Client: The target is a Cyanophyceae chemotaxis response regulator containing a CheY-like receiver domain and a methylesterase domain, possibly just one domain of it: MAPTKVLIVEDSPVAMEVLQRLFKSTPEVEIVGTARNGQEALAMIPRLNPTVICTDFHMEPIDGLELTKQVMANYPRPILVLSNSVKADDTKNVFALLQAGASDIYPKPLGGEYAEYEAIKQKILSKIKLLSGMSVKARPLN

The starting nanobody, numbered sequentially along the chain, is: QVQLQESGGGLVQAGGSLRLSCAASGSDDIPDSMGWYRQAPGKQREFVAISVGNYIKYAGSVKGRFTISRDNAKNTVYLQMNSLEPEDTAVYYCNVIVDGGSYWGQGTQVTVSA

In silico complex, binder last:
């Protein structure tokens, strides 16, 4: 059983380290690359051919929404967006991501107690496994 | 090893123009991305303009005044900066992504006087 090839897109060094540790905790995932923003991610995706893209939402120069639009138009792949803004009061961003073709949205595994971290970690790993089996269709740019 | 040579910075009066150039050498491949960032004194570095394949994006503060272009035959990226304002004063850095690596120039100073 081949591991799921994941590209991590995250502009925070602390968050990047947490995510790398999270994904390295299982042989079911292989980190094929890391990008610090949407520019680096878009430049790397054709070469790395990841199975799943795990991206932050707030990044510059190209944020998670614009990254999602470009990936789904040119290199359609399952996209998991990690965002601390999953509450209803951020519904505009959630709706835009889903409309652009993001496969799922989930909170970042930052801060808090170990038990909370472990629960979030297990959920993220479960989502990556589910997404790795999905086929996604290209979405034309508007 | 990829090397970047920036040029075109300098001192200019408000309303003036400058053209920055950044040539990439040390790789046989055409860069996947080329772009410009800047850092003003006491501020964090911010993107200015980037090109990734056919995709181009500008920072809102420079949109309409700055134009990025590439010459892939020379592995060179340009930034045409028009209608310069004192707030554009910064060190401008070239960024190139090629062969899976991200490379940065040493920076070129742009100073816009009132």

Consultant: All structures and binding outcomes here are computer predictions, not measurements.

Client: The first round is G100V in the binder's CDR3, where glycine only grazes the target's M44 and R47. How would it change predicted engagement?

Consultant: It strengthens it, so this becomes the reference, the best design so far. V100 rests against target M44, R47 and L48. Valine probably supplies a nonpolar surface for this helical patch that glycine lacks.

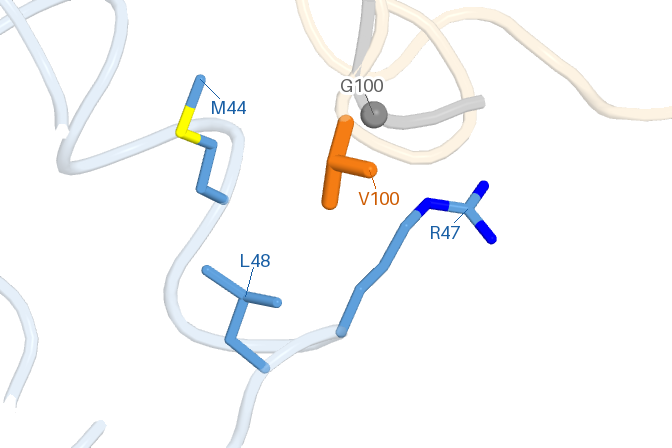
G100V beside target M44, R47 and L48, with the old side chain gray, the new one orange and target residues blue. Only one of the repeated predictions is pictured each time, with dashes for its possible hydrogen bonds; only those that persist from model to model count as bonds in the text.

Client: Next come I30T in CDR1, V52I in CDR2, and V100G and S102T in CDR3. I30 brushes target R47, V52 touches Q39, L42 and A43, V100 covers its patch, and S102 skims R36 and E40. Characterise the predicted effect.

Consultant: Neutral: modelled binding is about the same, and the reference stays. T30 has no steady contact, I52 loses A43, G100 only grazes R47, and T102 behaves like serine. Binder D99 also loses its salt bridge to R47. The contacts don't explain why these losses cost so little.

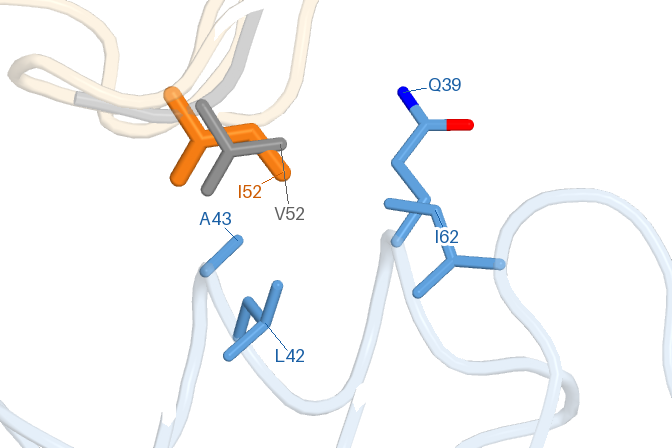
V52I with target Q39, L42, A43 and I62.

Client: Take D99N with S102T, both in CDR3. D99 forms that salt bridge, and S102 hardly reaches target R36 and E40. Is the pair likely to strengthen binding?

Consultant: Yes, an improvement is predicted, and both edits carry forward. N99 hydrogen-bonds to R47, and T102 to E40. Binder D32 already pairs with R47, so a neutral partner may suit better than a second acid, though neither edit can be credited separately.

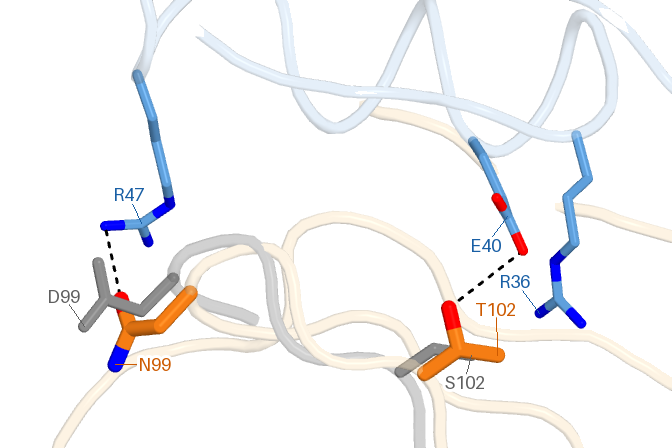
D99N and S102T with target R36, E40 and R47.

Client: Now P31A, I50V, V52I and G101R. P31 in CDR1 and G101 in CDR3 have no steady target contact. In CDR2, I50 lies against target Q39, P61 and I62, and V52 against L42 and A43. Tighter or looser?

Consultant: Tighter in the prediction, and all four join the reference. V50 keeps only Q39, I52 adds Q39 to valine's contacts, and A31 and R101 make no lasting contact. Shrinking one residue while enlarging its neighbour may improve the fit, but the contacts don't establish the cause.

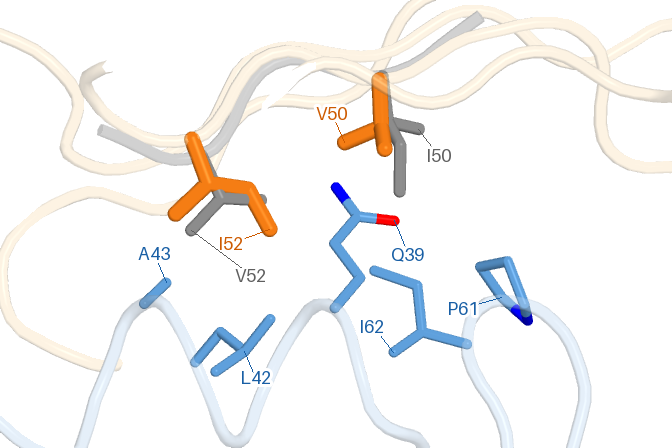
V52I and I50V with target Q39, L42, A43, P61 and I62.

Client: Consider D32W, Y55L, N99W and V100G. D32 in CDR1 touches target A43 and salt-bridges R47. Y55 in CDR2 lies against L42, I62, E66 and Q70, hydrogen-bonding to E66. N99 bonds to R47, and V100 covers M44, R47 and L48. What happens to engagement?

Consultant: It is predicted to weaken greatly, and the reference stands. No reliable binding arrangement emerges. Losing polar partners for R47 along with the tyrosine ring could be responsible, but no single edit can be blamed.

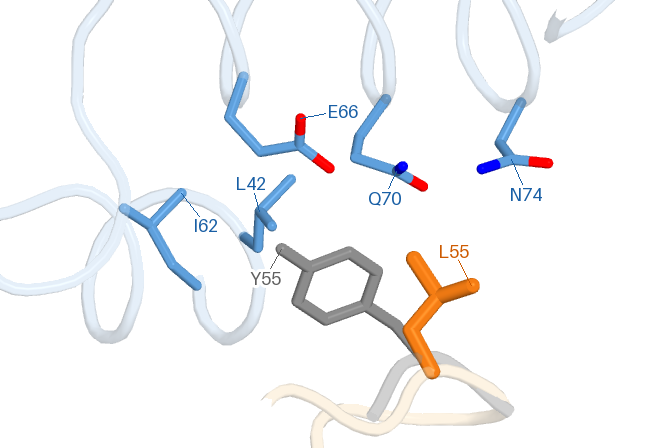
Y55L, laid onto the earlier design's pose, with target L42, I62, E66, Q70 and N74.

Client: T102V replaces the threonine that hydrogen-bonds to target E40. How would you characterise that?

Consultant: Neutral: predicted binding is essentially unaltered, so T102 stays. Valine sits against E40 without the bond. The two side chains are similar in shape, which suggests compact size matters more here than the hydroxyl.

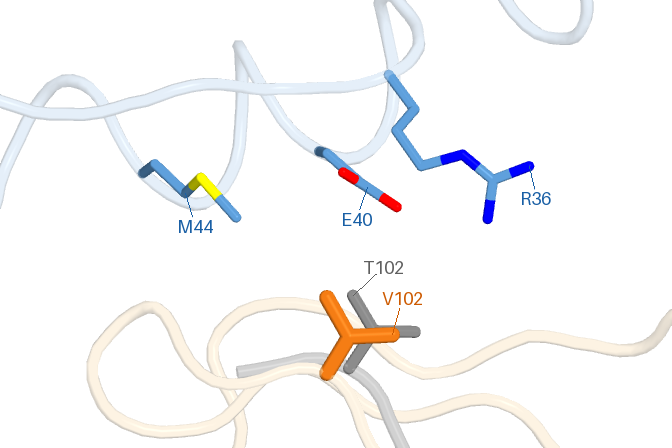
T102V with target R36, E40 and M44.

Client: I97K changes a CDR3 residue nestled against target Q39, E40 and A43. Is stronger binding likely?

Consultant: No, the prediction is far weaker, and I97 stays. The variant cannot be placed on the target with confidence. Although lysine could in principle pair with E40, the site seems to need isoleucine's compact, nonpolar shape.

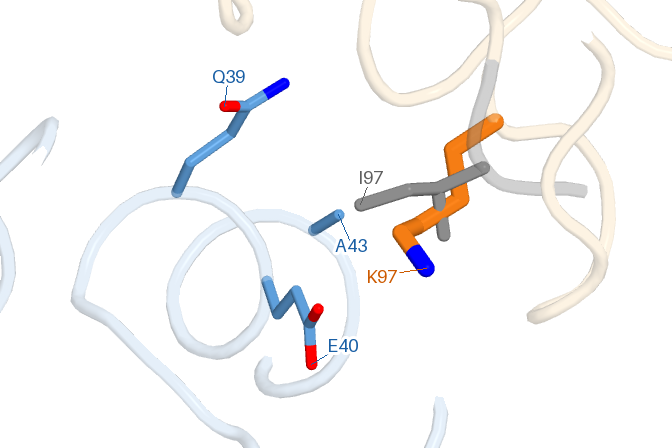
I97K with target Q39, E40 and A43.

Client: Then D32T with Y55F. D32 touches target A43 and pairs with R47, while Y55 spans L42, I62, E66 and Q70 and bonds to E66. Tighter or looser?

Consultant: Looser, as modelled, so neither is kept. T32 touches A43 and hydrogen-bonds to its backbone, but the salt bridge is gone. F55 keeps the ring's contacts without the E66 bond. Binder Y37 also loses P61, I52 loses A43, and I97 loses Q39. Either missing polar link might unsettle the fit.

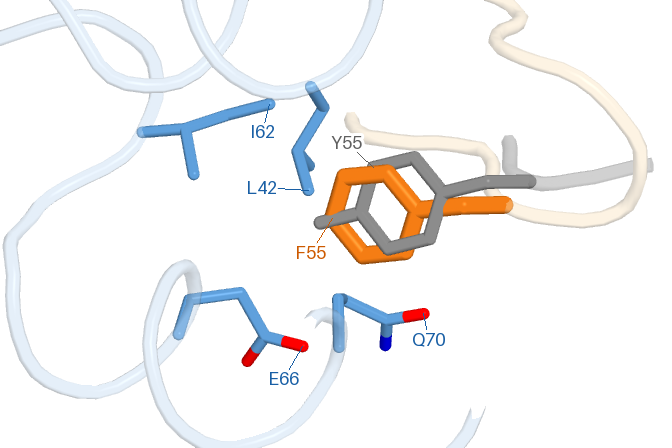
Y55F with target L42, I62, E66 and Q70.

Client: N99D and V100D replace the hydrogen bond to target R47 and the valine on M44, R47 and L48. How would engagement change?

Consultant: Predicted engagement weakens sharply, and the reference is unchanged. D100 touches M44 and L48 and salt-bridges R47, but D99 scarcely reaches R47, and binder D32 loses it altogether. The acids may compete for one arginine, while putting charge against a greasy patch.

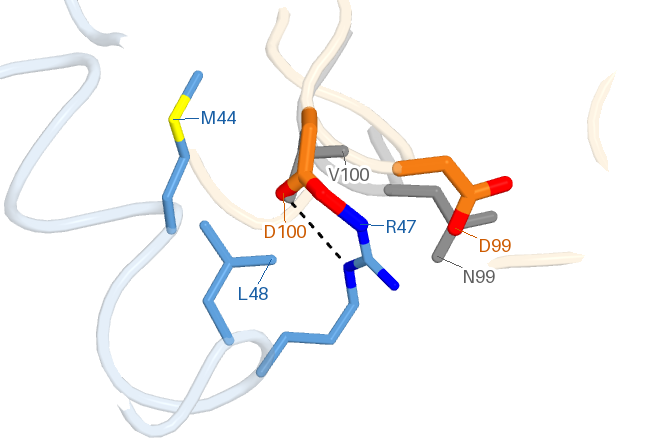
V100D and N99D with target M44, R47 and L48.

Client: Characterise D32K, Y55H, I97L and V100S together. D32 holds target A43 and R47; Y55 spans L42, I62, E66 and Q70; I97 meets Q39, E40 and A43; and V100 covers M44, R47 and L48.

Consultant: Strongly unfavourable: predicted binding suffers badly, and none is kept. There is no trustworthy pose to read contacts from. Lysine may repel R47, and the other edits may spoil the packing, but their effects can't be separated.

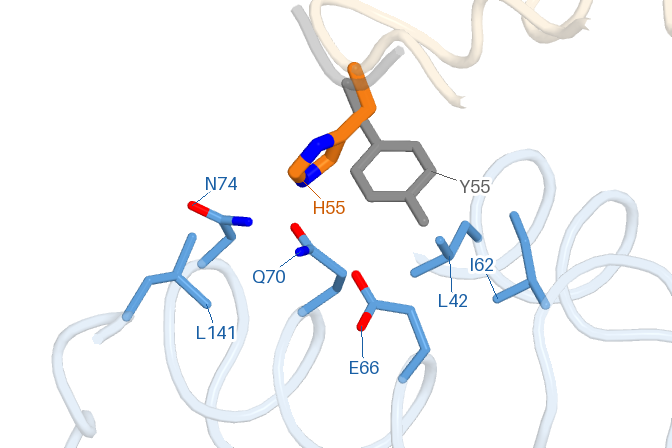
Y55H, laid onto the earlier design's pose, with target L42, I62, E66, Q70, N74 and L141.

Client: Y55R alone replaces the ring that lies on target L42, I62, E66 and Q70 and bonds to E66. Is that likely to strengthen binding?

Consultant: No, it is predicted to weaken it greatly, so Y55 stays. Arginine touches and hydrogen-bonds to Q70 only, forming no salt bridge with E66. A flexible, charged chain apparently cannot replace the ring over nonpolar L42 and I62.

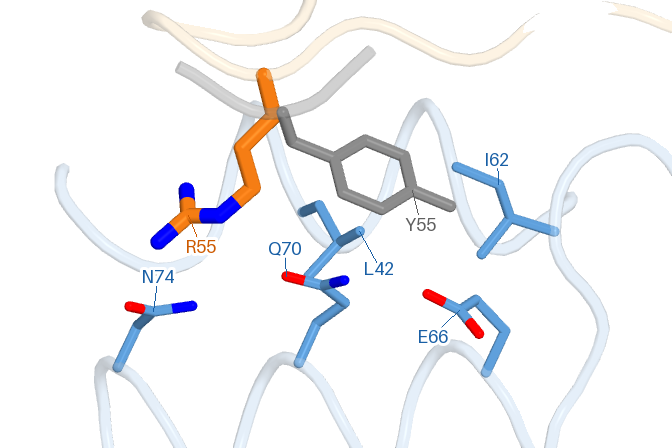
Y55R with target L42, I62, E66, Q70 and N74.

Client: T102H changes the threonine bonded to target E40. Tighter or looser?

Consultant: Looser in the prediction, and the reference holds. Histidine keeps a hydrogen bond to E40 and also presses against it, yet binder Y37 loses P61 and I52 loses A43. The larger ring may nudge the binder out of position.

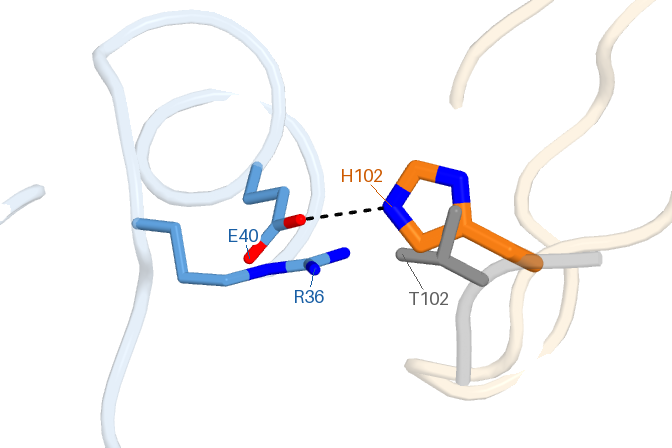
T102H with target R36 and E40.

Client: Take D32E with Y55I. D32 touches target A43 and salt-bridges R47, and Y55 covers L42, I62, E66 and Q70. What does the pair do to engagement?

Consultant: Modelled engagement falls steeply, so both are dropped. E32 touches A43 but misses R47 despite its charge, and I55 reaches only L42 and Q70. Binder Y37 loses P61, and T102 its E40 bond. Aspartate's length and tyrosine's broad ring may both matter.

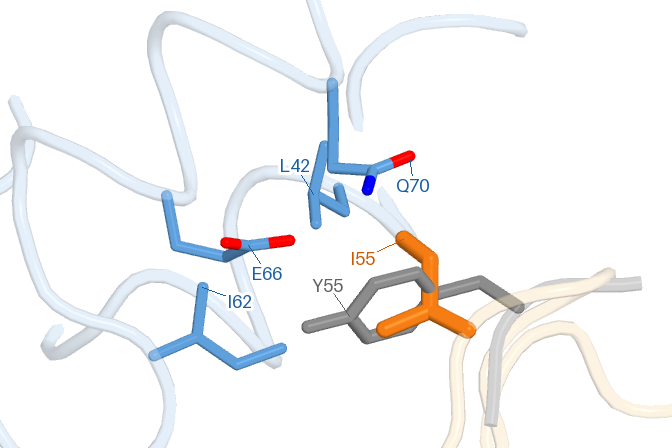
Y55I with target L42, I62, E66 and Q70.

Client: I97Y replaces the isoleucine against target Q39, E40 and A43. How would you describe the effect?

Consultant: Very unfavourable for predicted binding, and I97 remains. No dependable pose is found. Taken with lysine, this suggests a snug site with little room for long or bulky side chains.

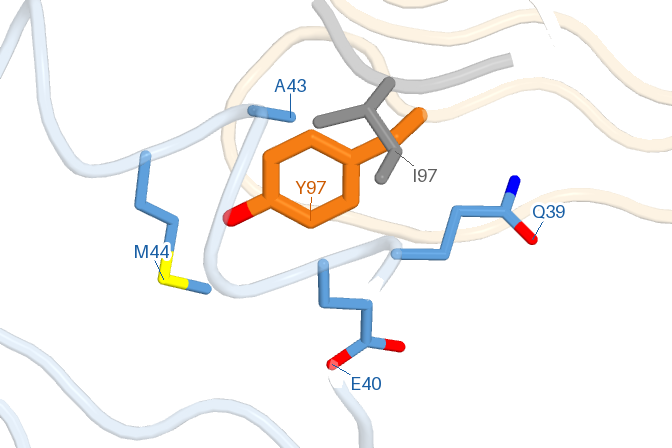
I97Y with target Q39, E40, A43 and M44.

Client: Now D32V, N99D, V100P and T102Q. D32, N99 and V100 all meet target R47, with D32 also on A43 and V100 on M44 and L48, while T102 bonds to E40. Is stronger binding likely?

Consultant: No, far weaker binding is expected, and the reference stays. D99 salt-bridges R47 and Q102 bonds to E40, but V32 keeps only A43 and P100 merely brushes R47. Binder I52 loses A43, and I97 loses Q39. The relocated salt bridge seemingly cannot offset the lost packing, though no edit is isolated.

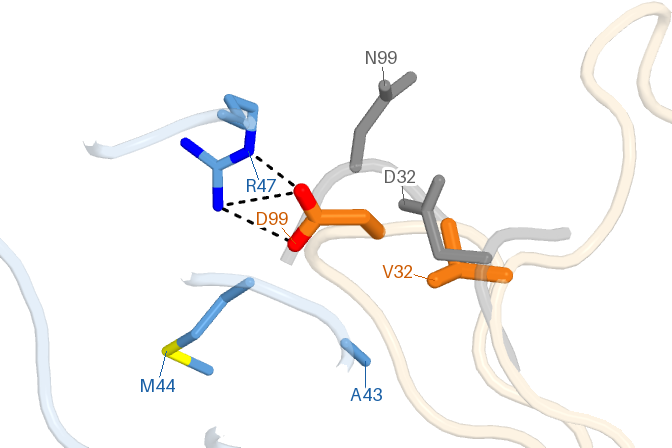
D32V and N99D with target A43, M44 and R47.

Client: Which design is best overall?

Consultant: The one from round four, carrying P31A, I50V, V52I, D99N, G100V, G101R and S102T. It has a confidently modelled interface and is predicted to bind far better than the start: QVQLQESGGGLVQAGGSLRLSCAASGSDDIADSMGWYRQAPGKQREFVAVSIGNYIKYAGSVKGRFTISRDNAKNTVYLQMNSLEPEDTAVYYCNVIVNVRTYWGQGTQVTVSA

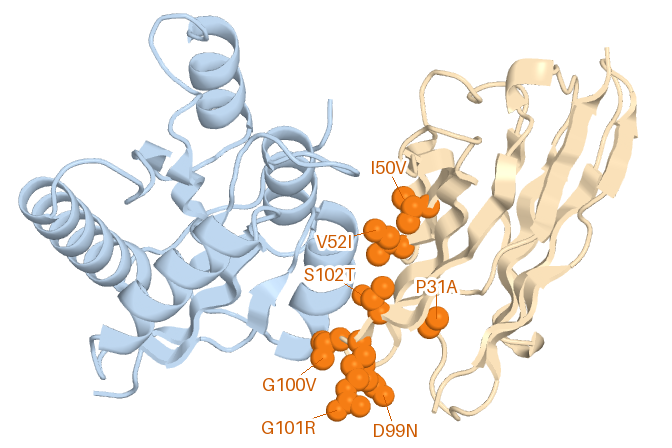
The whole final complex, with the target pale blue, the binder pale orange and side chains that differ from the start as orange spheres.

Client: What does this target want from a binder?

Consultant: The predictions favour close packing along the target's helical surface from Q39 to L48. Single edits give the clearest evidence: valine at binder position 100 over M44, R47 and L48; isoleucine at 97 against Q39, E40 and A43; and tyrosine at 55 across L42, I62, E66 and Q70. Position 102 prefers something compact, either threonine or valine.

With less certainty, because they change only alongside other edits, the predictions favour D32 and neutral N99 as partners for R47, and nonpolar V50 and I52 by Q39. Binder S33, Y37 and N95 hydrogen-bond to Q39, and Y37 and F47 rest on P61, but none of these is varied.

The predictions argue against lysine or tyrosine at 97, arginine at 55, histidine at 102, and crowding acids around R47. A nearby opposite charge on the target is not reason enough to give up a well-fitting side chain.